Side-chain substitutions in a minibinder against a luciferase-like domain protein

This site on a luciferase-like domain-containing protein from Nitrososphaerota poses a mixed chemical problem. Aromatic and aliphatic side chains lie among charged and polar groups, spread over helices, strands and loops. A binder has to cover the nonpolar surface while offering partners to the polar groups it shields from water.

Target sequence: MKLKFGLTIPVTIGKNWRKNLLDSLPIIENSGISSLLVWDHYMLPEKYGEESNNTIDAWTLLSFIAANTTKIKLGTCVTPIPFRPPQILAKIVSSLDNISNGRIILGIGAGWHKPEFDGYSEWNNNKIRFEKTVEGIEIMKKLWTEDQVSFSGKYYKIEDAILEPKPIQKPYPELWFGTTGDKMLKLMAKYGAAWIPVGINSESYNKFAEYIKTISKKKITLTYYDHRDIGTYNINNRINEYEKVGCEYFIGLLRYESGNMKQKLKQFSDIISSYN

Starting binder, 94 residues: GVEPLELSDAELDEAAAEVRRRSRAGKMMFDVDFDAMSDAELKRLLRAMAKEFNYYYAGVDDPDDDFLKKSTTPVGKLINFVQYKLAPLIPFFF

The predicted pose of the binder on its target:
């Protein structure tokens, strides 16, 4: 089984972000990278300075990227399902799957950043956000697969909705789950194609990976998203460390707004080549 | 409701010491070398996590987080919050 590689990029923008992104895309597509994911945040904690709220909507950014790429898988890392009405998200995902000719991945989380929910949506406790996530996935699955949908749940009501076109990918785009929570891991076991945790050490990763194997009847692709910018650490050492504990798909972060993205991508590409 | 975390300097020192103890014992699940952080860095992180705790639970009547029941102290609540909630914040703090 060959190790796969992906990249995540921020949705924060800075000086020359458009040029830096456009210059990066052909390099990314020719570097042995299977997926390019974007953060899905409207507002972020202040750790990253003034640009933390200077963000592009993830799905709008993915449309721009889809128009400038031909083969790489594209998606979010990750979309908090309770953040948008699920029927609206389903329409966005199906539309972009059609635009991209079947390249979309929907990364799923339940949300964690209250300020952006207060600004654009509704913040709820963990139970409600989990239950909204369950209803949201059910609604989207129905809209992607059925001719006309009515749904009356605890949180969402849909009357006579028709979603066309259906996704190119059948039965629908892959759902990747960014979680370490037990309830969400069990939801992933039911609906997910891949697991995409961030920031857990390799010992914990191994424990979760073994747990996922016990709760899922189907194969879940074990990925790992390393939170560090790919040019700032010994990424080869980290790839080896996580591969030893079951990682099949290593996802780096590219902070393309820093201006040395070509150099970072060349180094990553060389490393990827050594695994093939 | 959930009481806001307002930690004294002494409580922050206690929280930092506990994080280091857990890290040395292999009880922290994160890809962060807490022992390599200076005391100033670690306390800045813990202050940021306390602020996130306060955002997270502001106006929440029923938090549905069992870890909140595991401790009655601000330090204990903060440490549990870190253990259960830090992962999605890591790209933004590290």
């Amino acid at each position: 089984m060959k190790l796969k590689f992906g990249l995540t990029i921020p949705v924060t923008i800075g000086k020359n972000w458009r040029k830096n992104l456009l210059d990066s895309l052909p390099i990314i597509e020719n570097s042995g990278i299977s997926s390019l994911l974007v953060w899905d945040h409207y507002m972020l904690p202040e750790k990253y300075g003034e640009e933390s709220n200077n963000t592009i909507d993830a799905w709008t950014l993915l449309s721009f990227i889809a128009a400038n790429t031909t083969k790489i898988k594209l998606g979010t890392c990750v979309t908090p399902i309770p953040f948008r009405p699920p029927q609206i998200l389903a329409k966005i995902v199906s539309s972009l799957d059609n635009i991209s000719n079947g390249r979309i991945i929907l990364g799923i989380g339940a949300g964690w950043h209250k300020p952006e929910f207060d600004g654009y949506s509704e913040w709820n406790n963990n139970k409600i956000r989990f239950e909204k996530t369950v209803e949201g996935i059910e609604i989207m699955k129905k809209l992607w697969t059925e001719d006309q949908v009515s749904f009356s749940g605890k949180y969402y009501k849909i009357e006579d909705a028709i979603l066309e076109p259906k996704p190119i990918q059948k039965p629908y785009p892959e759902l990747w789950f960014g979680t370490t929570g037990d309830k969400m891991l069990k939801l992933m076991a039911k609906y997910g194609a891949a697991w995409i945790p961030v920031g857990i050490n390799s010992e914990s990763y191994n424990k979760f990976a073994e747990y996922i194997k016990t709760i899922s009847k189907k194969k879940i692709t074990l990925t790992y998203y390393d939170h560090r910018d790919i040019g700032t650490y010994n990424i080869n050492n980290r790839i080896n460390e996580y591969e030893k504990v079951g990682c099949e798909y290593f996802i780096g972060l590219l902070r393309y707004e820093s201006g040395n993205m070509k150099q970072k991508l060349k180094q990553f590409s060389d490393i990827i080549s050594s695994y093939n | 409701g959930v009481e806001p975390l307002e930690l004294s300097d002494a409580e922050l020192d206690e929280a930092a010491a506990e994080v280091r103890r857990r890290s040395r014992a292999g009880k922290m699940m994160f890809d962060v070398d807490f022992d390599a952080m200076s005391d100033a860095e670690l306390k800045r992180l813990l202050r940021a996590m306390a602020k996130e705790f306060n955002y997270y639970y502001a106006g929440v009547d029923d938090p549905d987080d069992d870890f909140l029941k595991k401790s009655t102290t601000p330090v204990g609540k903060l440490i549990n919050f870190v253990q259960y909630k830090l992962a999605p914040l890591i790209p933004f703090f590290f």

Structures and outcomes alike are computed, so every comparison rests on a prediction and none on an assay. Each step applies its substitutions to the running best, initially the starting binder, and is judged against it.

Step 1 introduces K85E+F92Y, and the binder is predicted to bind about as before. Both positions lie in its helix 4. Binder K85 hydrogen bonds to target N126, whereas glutamate finds no steady partner. Tyrosine at 92 keeps the packing against target W39, L44, P45 and W112, and turns the contact with target H41 into a hydrogen bond. The changes may cancel, or each may matter little. Neither is kept.

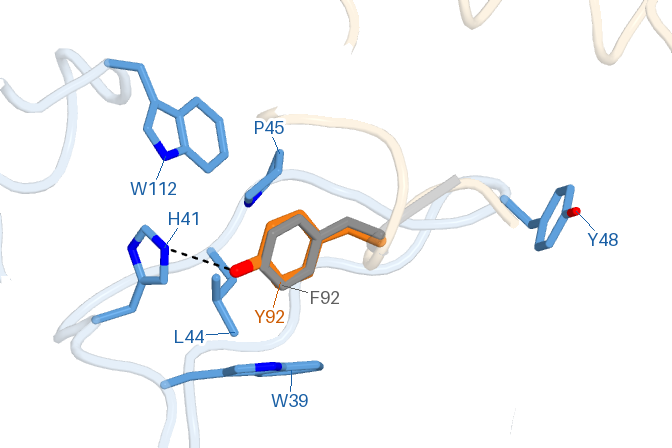
F92Y near target W39, H41, L44, P45 and W112, with the old side chain gray, the new one orange and target residues blue. Only one of the repeated predictions is pictured each time, with dashes for its possible hydrogen bonds; some don't hold up in repeat predictions, and the text doesn't count them.

With D31W+P63E in step 2, the modelled association deteriorates sharply. Binder D31, in a loop, forms salt bridges with target R228 and R238, a hydrogen bond with target Y224 and a backbone pairing with target G199. Binder P63, also in a loop, only grazes target N125 and N126. The variant cannot be placed reliably on the target. Replacing a small anion beside two arginines with a bulky indole is the likelier cause, although the substitutions are not separated. Both are dropped.

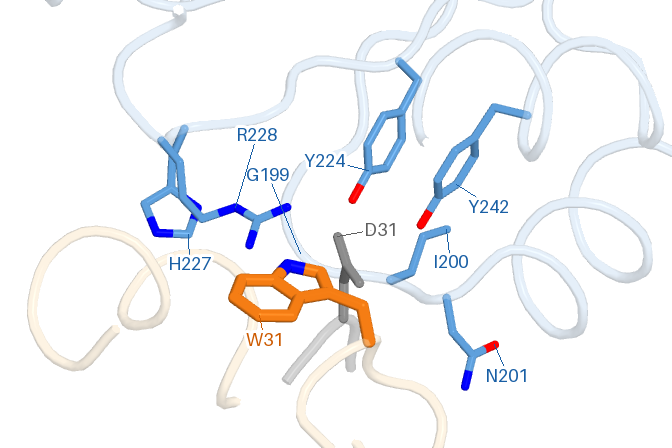
D31W with target G199, I200, Y224 and R228.

Step 3 gives the V60A+P91S variant, which is expected to bind worse. In binder helix 4, P91 rests against target V198 and H227, and its backbone hydrogen bonds to target R255. Serine only brushes these residues. In the binder loop, alanine loses the faint contact that V60 has with target W123 and N125. A small polar residue at 91 plausibly offers too little nonpolar surface, though V60A may contribute. The running best stands.

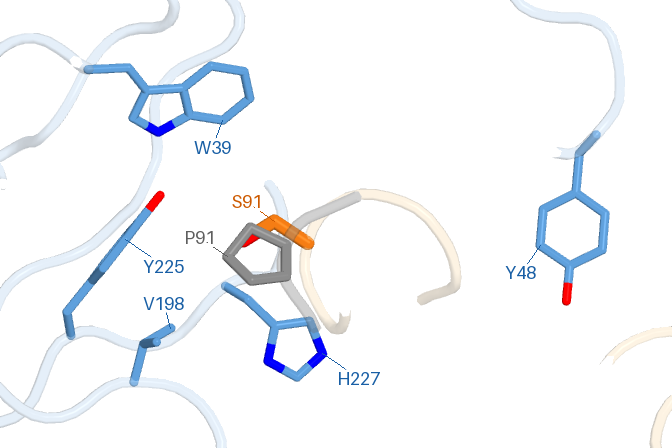
P91S with target W39, V198, Y225 and H227.

Predicted binding with F92W, step 4, holds about level. The larger ring in binder helix 4 still meets target W39, L44 and P45, but exchanges target H41 and W112 for T12, K47 and S52. The residue also gains hydrogen bonds to the target's P45 backbone and K47. This patch seems to have room for an indole without rewarding it, and phenylalanine stays.

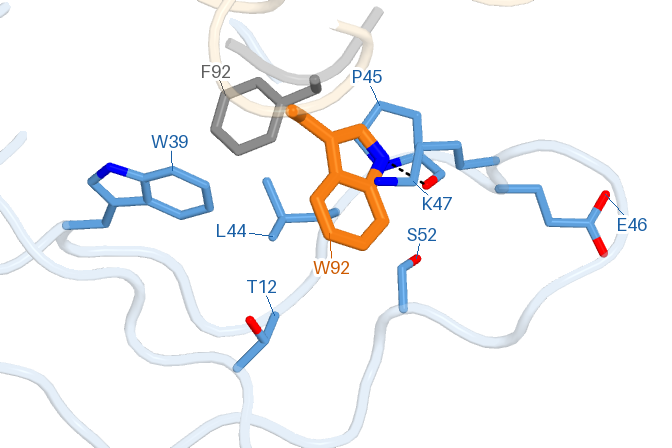
F92W with target T12, W39, L44, P45, K47 and S52.

The D31T+D65N variant of step 5 probably binds far less strongly, according to the prediction. Both substitutions remove a negative charge from a binder loop. Threonine cannot reproduce the salt bridges to target R228 and R238, while asparagine could in principle keep the hydrogen bond from position 65 to target N126. That makes position 31 the main suspect, but no trustworthy bound arrangement emerges to check this against. The pair is set aside.

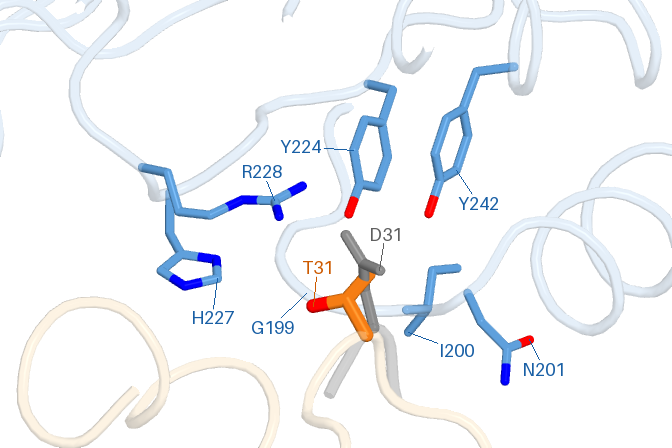
D31T with target G199, I200, Y224 and R228.

Step 6 introduces F30Y+P91L, and the binder is predicted to bind about as readily as before. In the binder loop, tyrosine settles against target I200, which phenylalanine only skims. Leucine at 91 retains the contacts with target V198, H227 and R255 and adds target W39 and Y225. Proline's ring thus seems dispensable when another nonpolar group takes its place. The added packing brings no clear advantage, and the running best is unchanged.

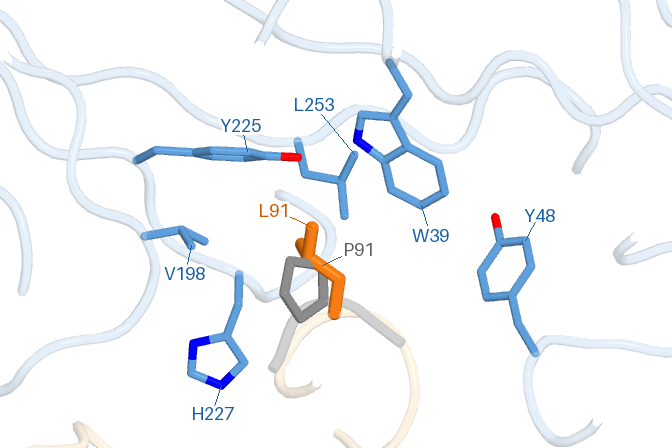
P91L with target W39, V198, Y225, H227 and L253.

With Y55M+P63D in step 7, the computed association seems to hold. Methionine in binder helix 2 lies against target P115 just as tyrosine does, suggesting that this contact needs nonpolar surface more than an aromatic ring. Binder loop position 63 stays at the fringe, its aspartate just reaching target N125. Neither substitution is carried forward.

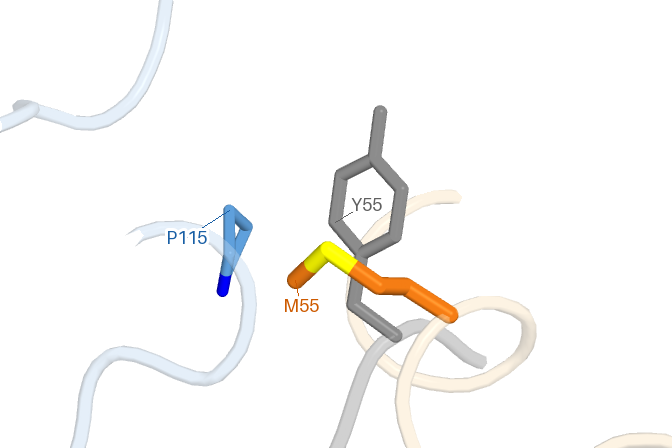
Y55M beside target P115.

Step 8 gives the I90L variant, which is expected to bind better. Either isomer, in binder helix 4, contacts target G199 and H227, so the differences lie nearby. Binder P91 gains packing against target W39 and Y225, while binder D31 shifts its packing from target G199 to N201 and loses a backbone hydrogen bond to target R228. Moving the side-chain branch farther from the backbone may let this end of the helix seat more snugly. I90L becomes the running best.

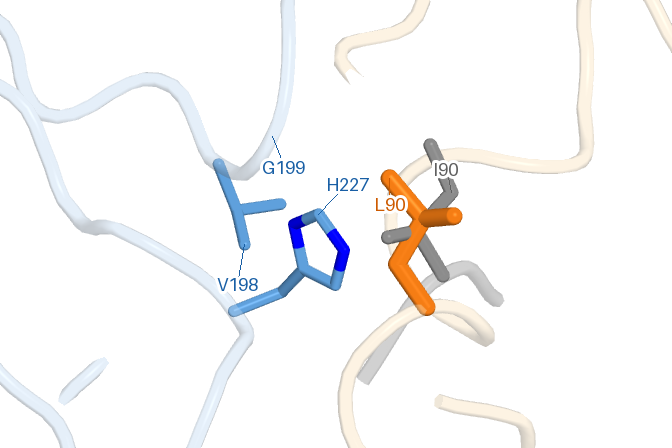
I90L with target V198, G199 and H227.

Predicted binding with D31Y+F92V, step 9, worsens. Tyrosine at binder position 31 preserves the backbone pairing with target G199 and hydrogen bonds to target R238 and E241, but both salt bridges disappear. Valine at 92 makes only glancing contacts, where phenylalanine presses against target W39, L44 and W112. Binder Y56 also loses hydrogen bonds to target W123, N126 and R129. Lost charge pairing, shorter nonpolar reach or both could explain the decline, and the variant is dropped.

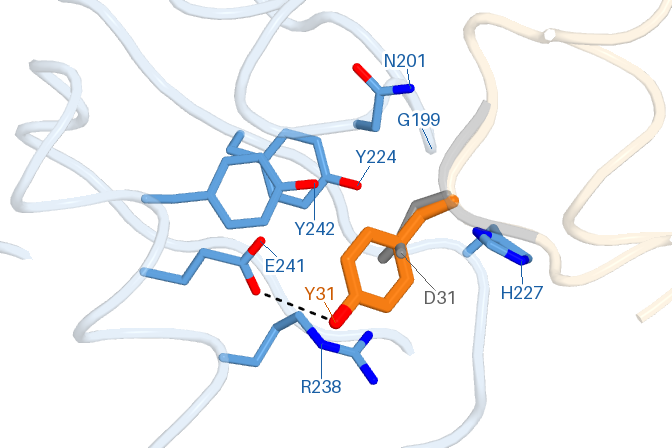
D31Y with target G199, N201, R238 and E241.

The D31G variant of step 10 is computed to bind far less strongly. It has no dependable placement on the target, and here a single substitution is responsible. Glycine removes the carboxylate that pairs with target R228 and R238, and may also loosen the binder loop that aligns with target G199. Because the large, small and polar replacements tried all occur in poorer variants, the aspartate's charge and fit appear to matter, despite the nearby negative charge of target D226. Binder D31 stays.

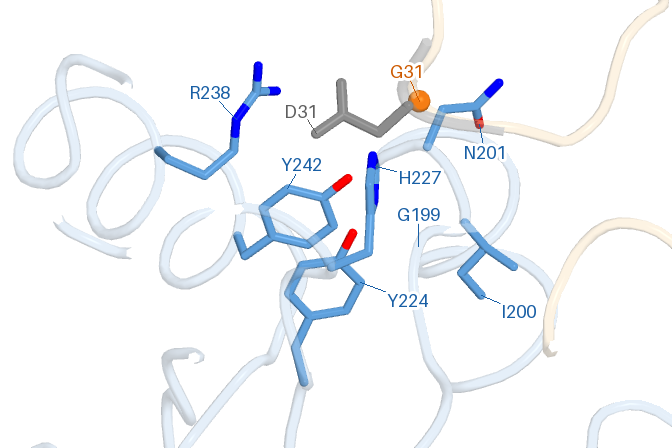
D31G with target G199, N201, Y224 and R238.

Step 11 introduces P88I+L90V, and the binder is predicted to bind much less readily. Both sit in its helix 4. Isoleucine at 88 keeps proline's contact with target W112, while valine at 90 retains target H227 but no longer reaches target G199. Binder Y56 also trades its hydrogen bonds to target W123, N126 and R129 for one to the target's W112 backbone. The shorter valine may underfill its site, and removing proline may alter the local backbone, but their shares are unknown. Neither is kept.

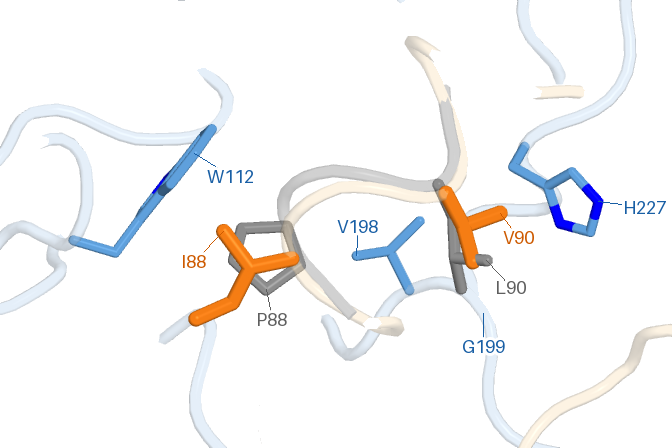
P88I+L90V with target W112, V198, G199 and H227.

With Y56P+D64N in step 12, the modelled association deteriorates greatly. Y56, in binder helix 2, lies against target W112, W123 and N126 and hydrogen bonds to target N126 and R129. Proline keeps only the backbone bond to target W123 and leans on target K114 instead. In the binder loop, asparagine at 64 loses the salt bridge to target K183 and the contacts with target K127. Helix distortion by proline and the missing charge pair are both plausible causes. The running best remains I90L.

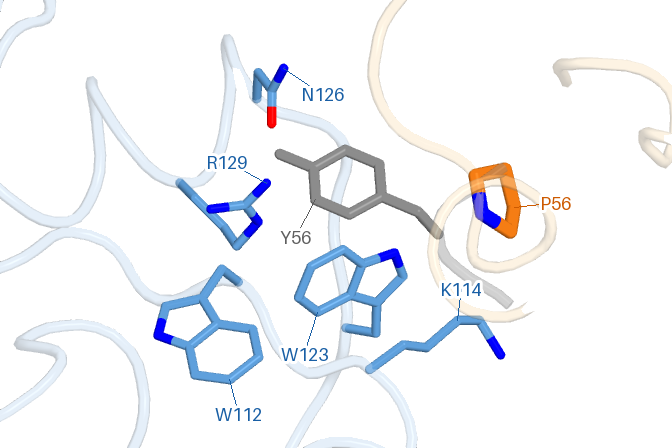
Y56P with target W112, K114, W123, N126 and R129.

Step 13 gives the V32N+F93D variant, which is expected to bind far worse. Binder V32, in a loop, has only a light contact with target H227, while F93 in binder helix 4 lies along target K47. Aspartate might look a natural partner for that lysine, but the ring probably uses the lysine's hydrocarbon stem, which a carboxylate covers poorly. Two new polar groups could also unsettle the binder's fold. The predicted complex is too uncertain to distinguish these explanations, and the pair is dropped.

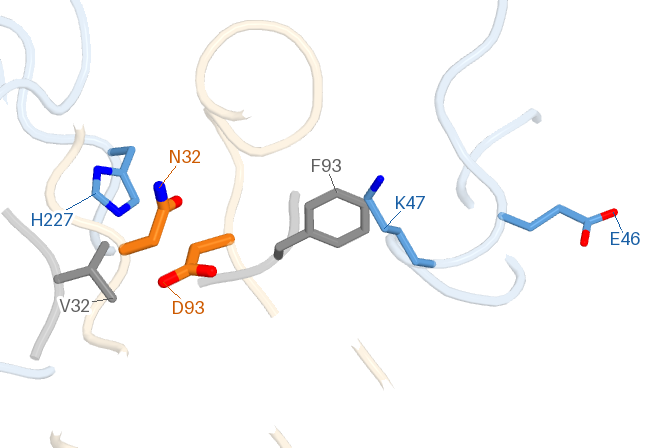
V32N+F93D with target E46, K47 and H227.

Predicted binding with E52Q+F92I, step 14, improves. In binder helix 2, E52 hardly engages the target, whereas neutral glutamine packs against target W112 and hydrogen bonds to target H113. Isoleucine at 92 keeps target W39, L44 and W112 and adds target P45, so an aromatic ring appears unnecessary there. Either substitution could supply the gain. Binder Y56 loses its hydrogen bonds to target W123, N126 and R129, suggesting that their loss alone does not explain the earlier declines. Both substitutions join I90L in the running best.

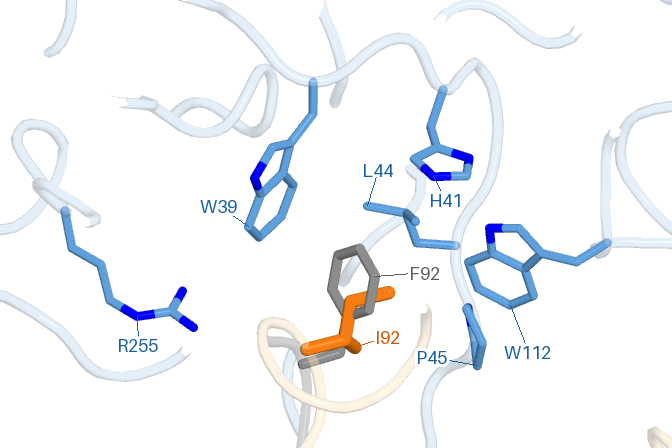
F92I with target W39, L44, P45 and W112.

The F93W+F94H variant of step 15 is computed to bind much less strongly. At the binder's C-terminus, where helix 4 ends, tryptophan still contacts target K47 and histidine still contacts target H227, as the phenylalanines do. Binder D31 and I92 even gain backbone hydrogen bonds to target R228 and R255, respectively. The contacts do not explain this result. Both phenylalanines stay.

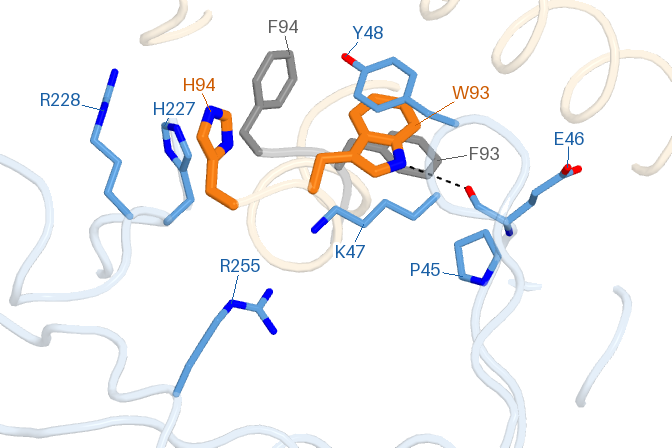
F93W+F94H with target K47, Y48, H227, R228 and R255.

Step 16 introduces Y56Q+I79A, and the binder is predicted to bind more readily. In the running best, binder Y56 packs against target W112 and N126 without hydrogen bonding. Glutamine bonds to the target's W112 backbone and rests against target W123, while binder M29 and V60 gain contacts with target T180 and N125, respectively. Binder I92 loses target W39. A flexible, helix-compatible amide may suit position 56. However, position 79 in binder helix 4, with no stable target contact before or after, could act through the fold. Both are carried forward.

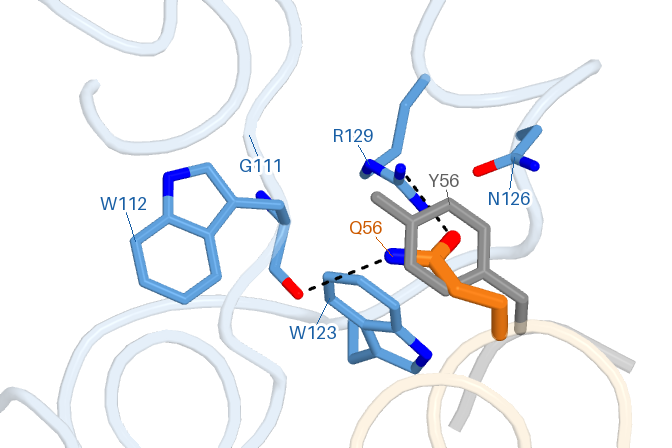
Y56Q with target W112, W123, N126 and R129.

With F30Y+P91L in step 17, the modelled association seems to hold. In this background, binder F30 already meets target I200, and binder P91 already reaches target W39, V198, Y225 and H227. Tyrosine and leucine reproduce those contacts, and the backbone bond from position 91 to target R255 persists, while binder L89 loses target W112. As in step 6, the pair is tolerated but not kept.

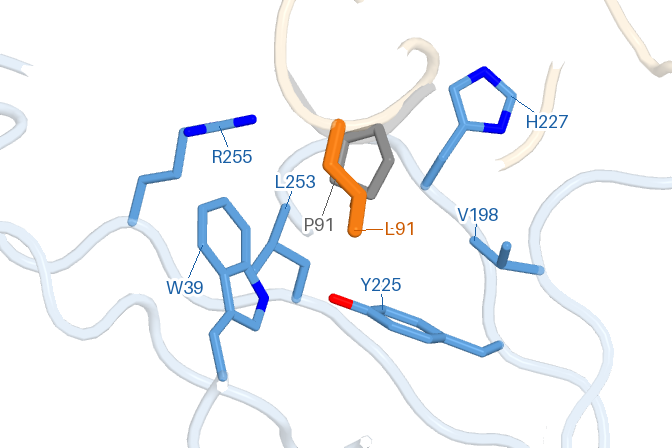
P91L with target W39, V198, Y225, H227 and R255.

The overall best is the step 16 design, which carries E52Q+Y56Q+I79A+I90L+F92I. Its interface is modelled with confidence, and it is predicted to bind far better than the starting binder.

Final sequence: GVEPLELSDAELDEAAAEVRRRSRAGKMMFDVDFDAMSDAELKRLLRAMAKQFNYQYAGVDDPDDDFLKKSTTPVGKLANFVQYKLAPLLPIFF

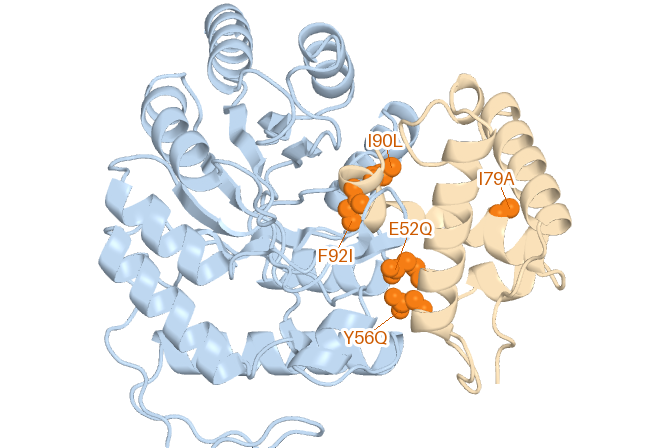
The whole final complex, with the target pale blue, the binder pale orange and side chains that differ from the start as orange spheres.

The predictions favor a binder that combines a charged loop anchor with closely fitted nonpolar packing. The clearest preference is aspartate at binder position 31, paired with target R228 and R238, in a loop whose backbone bonds to target G199 and N201. Near the binder's C-terminus, they favor leucine over isoleucine at 90, proline or leucine at 91, isoleucine or an aromatic residue at 92, and retaining phenylalanine at 93 and 94. Glutamines at binder positions 52 and 56 appear to suit the surface around target W112, H113 and W123, though neither is tested alone.

The predictions argue most directly against replacing binder D31. With less certainty, because the substitutions come in pairs, they disfavor valine at 90 or 92, serine at 91, proline at 56, aspartate at 93, and losing the salt bridge from binder D64 to target K183. Extra bulk or an additional hydrogen bond does not by itself improve predicted binding.